Substitutions in a minibinder against a GRF-like zinc ribbon protein

The target was a GRF-like zinc ribbon domain-containing protein from leotiomyceta: MSVSFDSSGVRSERTLAPPPEEPPSCYRCGGVSELSVTRSSNRNGNAGRPFYKCRSCGKFLVFNDNRGNDPTNPECNCGSSSKRQVSGRSKTVAGRLHYVCRLGTCDFFSPCRDENGVDSVVNMDFVEKLSQLSFI

The starting design was a minibinder of 68 residues: QQKLTPAEIPNAANAPNTEEGKKLRKAAAKAQAKMLLKIFKKFKPSPEIQRIFRRQFENRFGMPLPPQ

The site on the target had a hydrophobic patch, formed by V122, F126, L130, L133, F135 and I136, and a polar region that included D70 and R84. Binder helix 2 lay on the patch, while helix 3 reached both regions. Every structure and binding outcome described here was computed rather than measured. Each candidate was made from the best design so far, called the reference, and residues belong to the binder unless identified as the target's.

Predicted affinity after F53Y/R60W/G62R stood far below that of the starting design. In helix 3, F53 had rested against target F126, L130, F135 and I136, and R60 had hydrogen-bonded to the backbone of target L133 and S134. Added bulk or the loss of those bonds may have been responsible, but the candidate could not be placed reliably on the target.

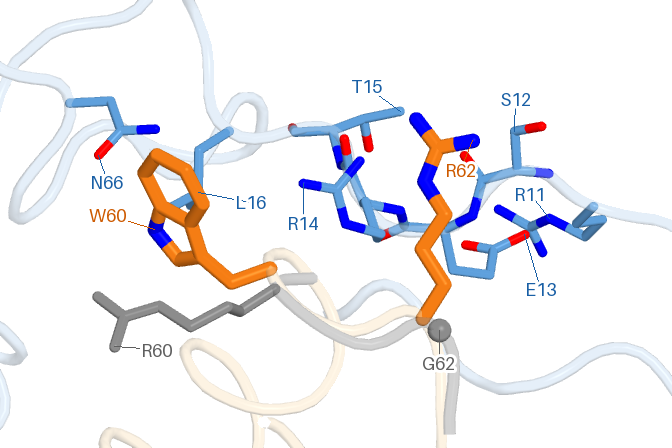
R60W and G62R overlaid on the reference pose near target E13, R14 and L16, with old side chains gray, new ones orange and target residues blue. The close-ups each come from a single predicted structure, whose polar contacts are dashed; only those that persist from model to model count as bonds in the text.

The binder was next modified through M35I/I49L/R51E, and its predicted affinity fell sharply. M35 had touched target L133, and I49 target V122 and F126, whereas R51 had no consistent partner. No dependable complex emerged. Both contact positions stayed hydrophobic, so side-chain shape or the charge reversal may have mattered.

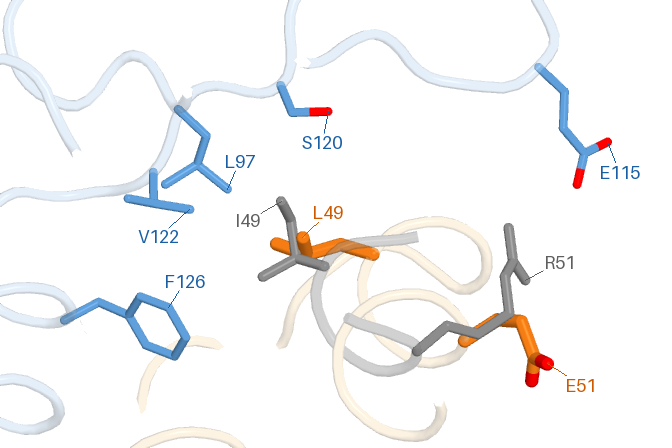
I49L and R51E overlaid on the reference pose near target E115, V122 and F126.

Set against the reference, A7E/A13Q/Q32E was far inferior in modelled binding. In helix 2, E32 kept the glutamine's contact with target L133 but lost target F135, suggesting that a charge was poorly suited to this nonpolar surface. E7 found no partner. Q13 gained a backbone hydrogen bond to target R14, but the binder shifted and I49 left target F126.

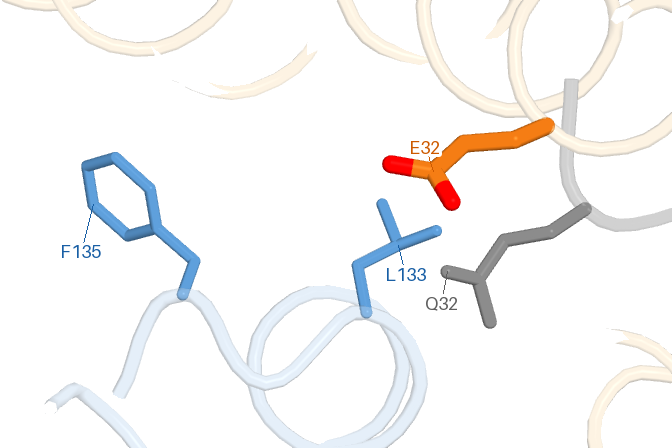
Q32E beside target L133 and F135.

For Q32M/F43M/Q56N, the predicted outcome was a large loss of affinity. Q56 had hydrogen-bonded to target R84 and the backbone of target F135; asparagine, one carbon shorter, made neither bond. M32 preserved its position's contacts, while M43 kept target F126 but exchanged target D125 and K129 for N123. P45 and I49 also slipped off target F126, so both polar and nonpolar losses probably contributed.

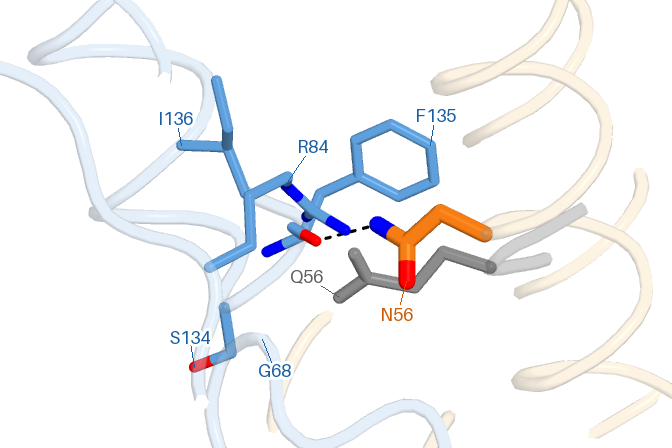
Q56N beside target R84 and F135.

Computed affinity after A13M/N59D stood below that of the reference. N59 in helix 3 had lain against target L16 and hydrogen-bonded to target D70. Aspartate instead set one negative charge beside another, the likeliest cause, since position 13 had no stable contact before or after.

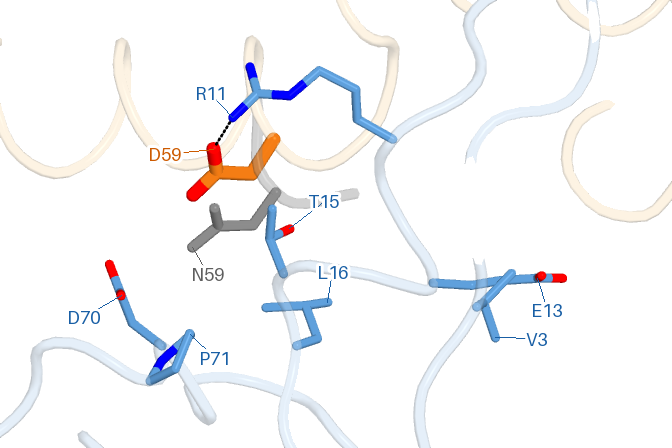
N59D beside target L16 and D70.

With M35I/L36I/I49M, predicted affinity dropped steeply. The original side chains had covered target L133, F135, V122 and F126, and their replacements gave no trustworthy arrangement. Isoleucine branches close to the backbone, so two in succession may have fitted helix 2 poorly.

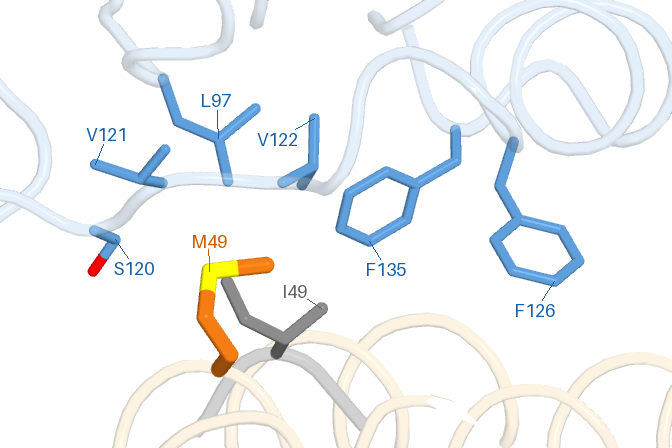
I49M beside target S120, V122 and F126.

Compared with the reference, A7V/M35Q showed superior predicted binding and became the new reference. Q35 lay against target L133 as methionine had, and V7 in helix 1 lost alanine's marginal contact with target Q132. The binder shifted, bringing F43 to target N123 and I49 to target S120 while loosening Q32 from target F135. These contacts did not clearly explain the gain.

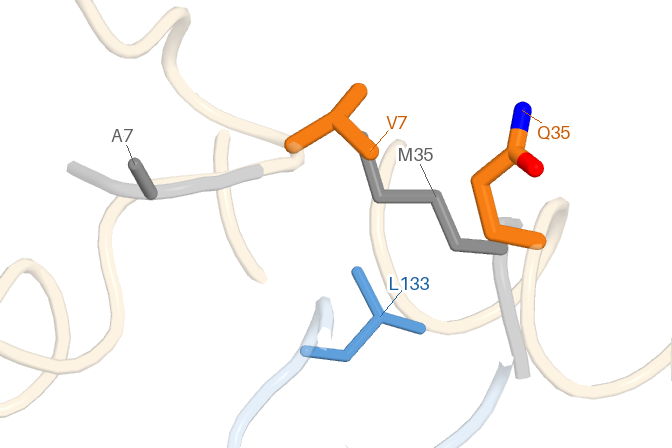
M35Q and A7V shown with target L133.

The prediction for Q35M/F43L/N59E was a large loss of affinity. F43, at the end of helix 2, had contacted target N123, D125, F126 and K129. The candidate removed that ring, reversed the recent change at 35 and put an acid where N59 had bonded to target D70. Without a credible complex, these effects could not be separated.

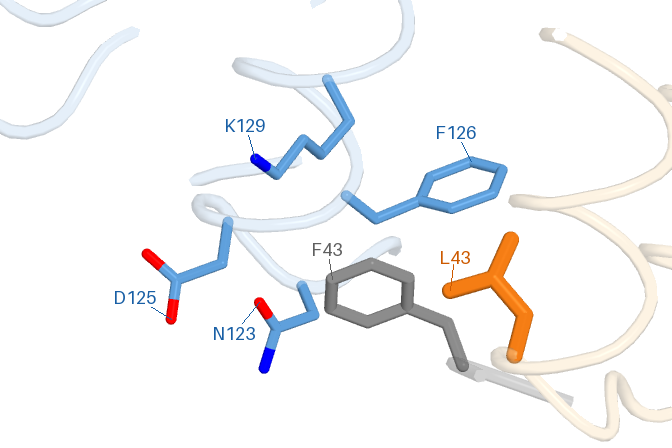
F43L overlaid on the reference pose near target N123, D125, F126 and K129.

Predicted affinity after Q32A/F53Y/Q56E stood above that of the reference, and all three were carried forward. E56 replaced a hydrogen bond to target R84 with a salt bridge and bonded to the backbone of target G68, a plausible source of the gain. Y53 retained phenylalanine's hydrophobic partners, and A32, like Q32, only grazed target F135. The binder also shifted, bringing P10 onto target L133. Tyrosine at 53, present in the first candidate too, was thus tolerated in this setting.

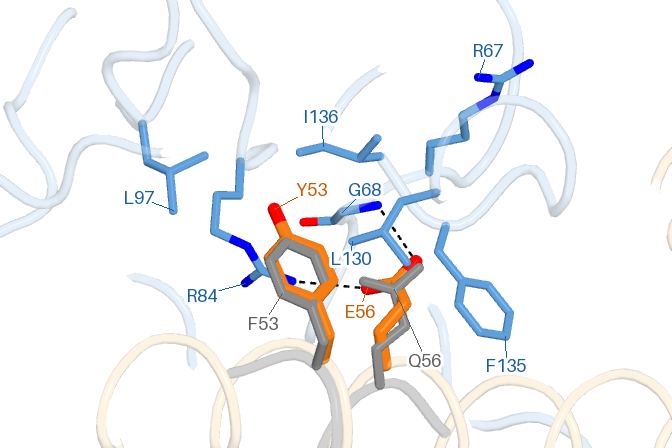
F53Y and Q56E among target G68, R84, L130, F135 and I136.

When this reference was modified through F43Q/P45E/I49V, its computed affinity fell greatly. All three original residues had gathered around target F126, but of the replacements only Q43 reached it. F40 and Y53 lost that ring as well. Two polar side chains and a shorter one appeared to have dismantled a hydrophobic cluster.

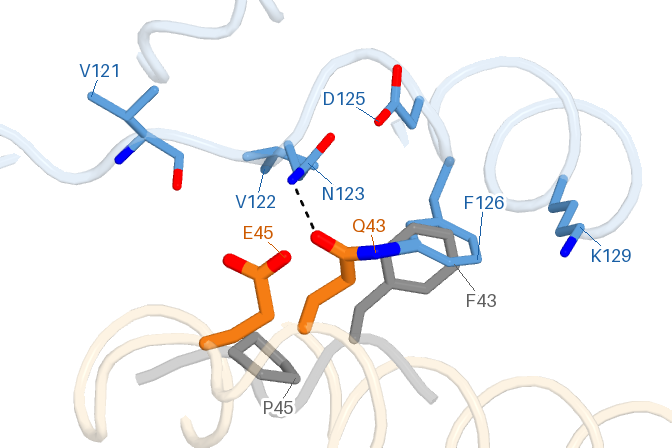
F43Q and P45E near target V122, N123 and F126.

Against the reference, F40H/F43G/E48R proved far inferior in predicted binding. F40 and F43 had both pressed on target F126, and E48 had lain against target D114. The new complex was too uncertain to read, but a polar histidine and a glycine would be expected to cover that target ring poorly.

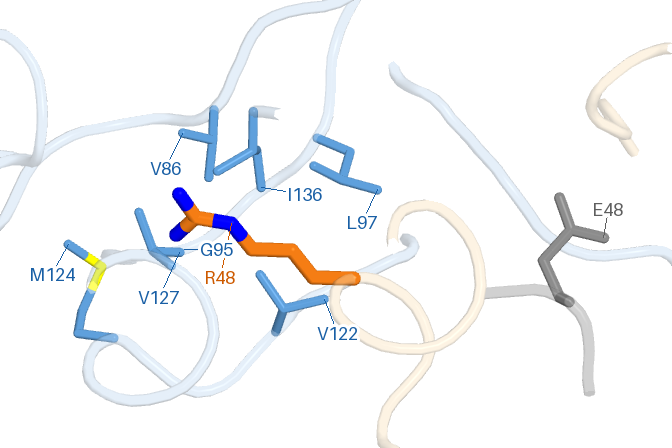
E48R overlaid on the reference pose near target V86, L97 and V122.

For N17V/A32G/R55F, the computed outcome was a loss of affinity. F55 touched target R14, L16 and D70 but could not reproduce arginine's salt bridge to target D70, and N59 lost its hydrogen bond there too. The new packing apparently did not repay these losses. V17 made no lasting contact, and glycine may also have loosened helix 2.

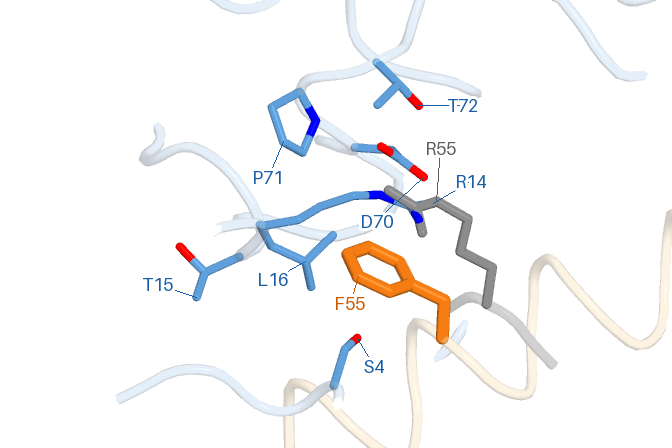
R55F beside target R14, L16 and D70.

Modelled affinity after N14E/F43M/E56K stood far below that of the reference. N14 had no regular partner, but E56 had paired with target R84, which lysine would be expected to repel, and the ring at 43 was again removed. Both explanations remained tentative because no reliable binding mode was found.

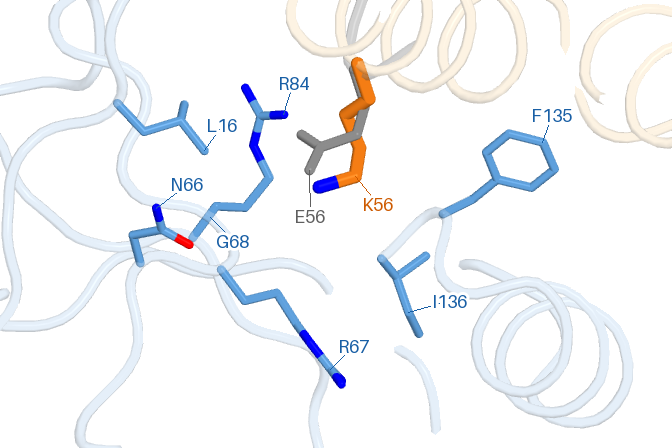
E56K beside target G68, R84 and F135.

With L37K/G62A, predicted affinity held about steady, and the reference was retained. Neither leucine nor lysine at 37 engaged the target. In the loop after helix 3, G62 had brushed target R11, and A62 only skimmed target F5, R11 and R14, consistent with little change.

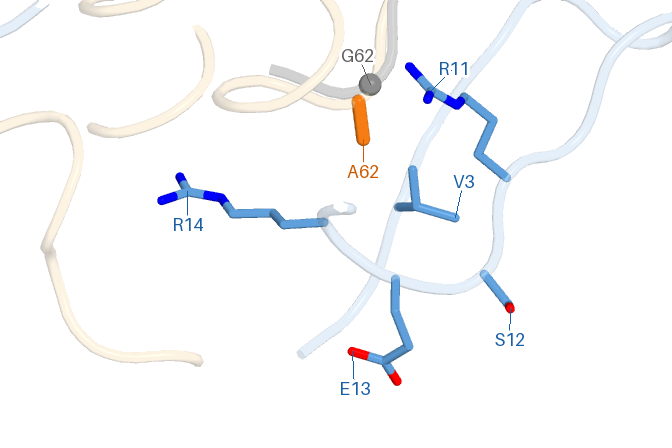
G62A near target R11 and R14.

Set beside the reference, E58R/G62A was inferior in computed binding. Position 58 in helix 3 had no persistent contact with either side chain, and A62 scarcely reached target S12. Elsewhere, I9 and P10 left target L133, Y53 left target F135, and E48 approached the like charge of target D114. The cost therefore seemed indirect.

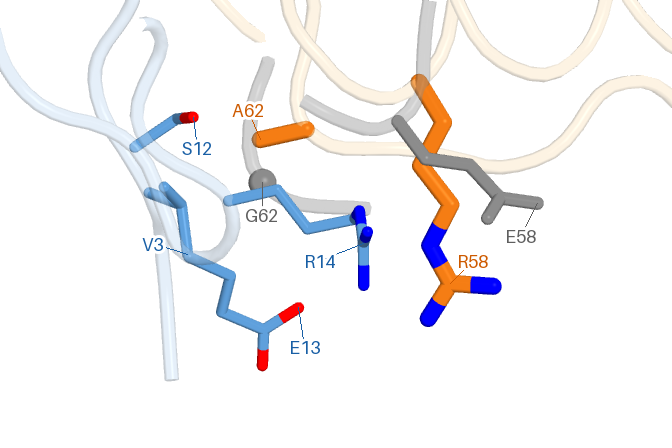
G62A and E58R shown with target S12, E13 and R14.

For P10T/E58R/G62A, the predicted outcome was a gain of affinity, and this candidate became the reference. It differed from the preceding one only by P10T, which isolated the benefit of threonine in this background. In helix 1, P10 had rested on target L133 and S134; T10, which has a hydroxyl group, hydrogen-bonded to target S134. P6 settled on target L133, I9 on target S134 and A62 on target R14, although I9 and Q35 gave up target L133. R58 still had no partner.

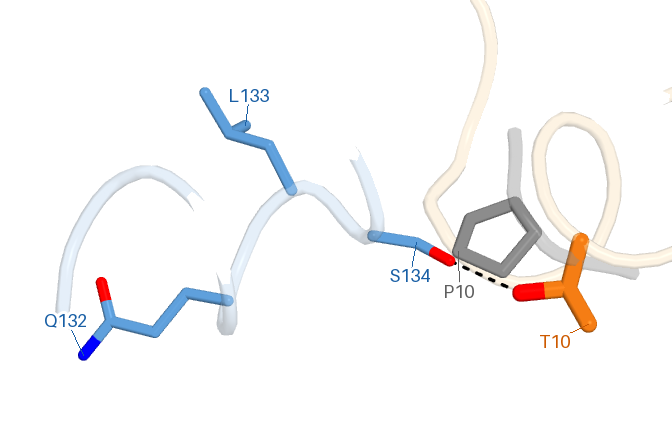
P10T beside target Q132, L133 and S134.

The best design overall carried A7V/P10T/Q32A/M35Q/F53Y/Q56E/E58R/G62A, had a confidently modelled interface and was predicted to bind far better than the start: QQKLTPVEITNAANAPNTEEGKKLRKAAAKAAAKQLLKIFKKFKPSPEIQRIYRREFRNRFAMPLPPQ

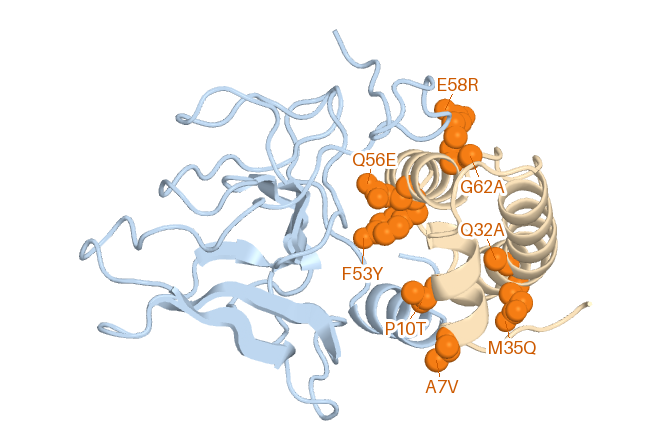
The final complex, with the target pale blue, the binder pale orange and the substituted side chains as orange spheres.

The predictions favored hydrophobic cover for target V122, F126, L130, F135 and I136, supplied by L36, I39, F40, F43, P45, I49 and an aromatic residue at 53. Every candidate that replaced F43 or I49 fared far worse, although each carried other substitutions too. Around this core they favored complementary polar groups: glutamate at 56 for target R84, arginine at 55 and asparagine at 59 for target D70, and arginine at 60 and threonine at 10 for target S134. They argued against an acid at 59, a shorter or positive side chain at 56, and polar or smaller residues around target F126.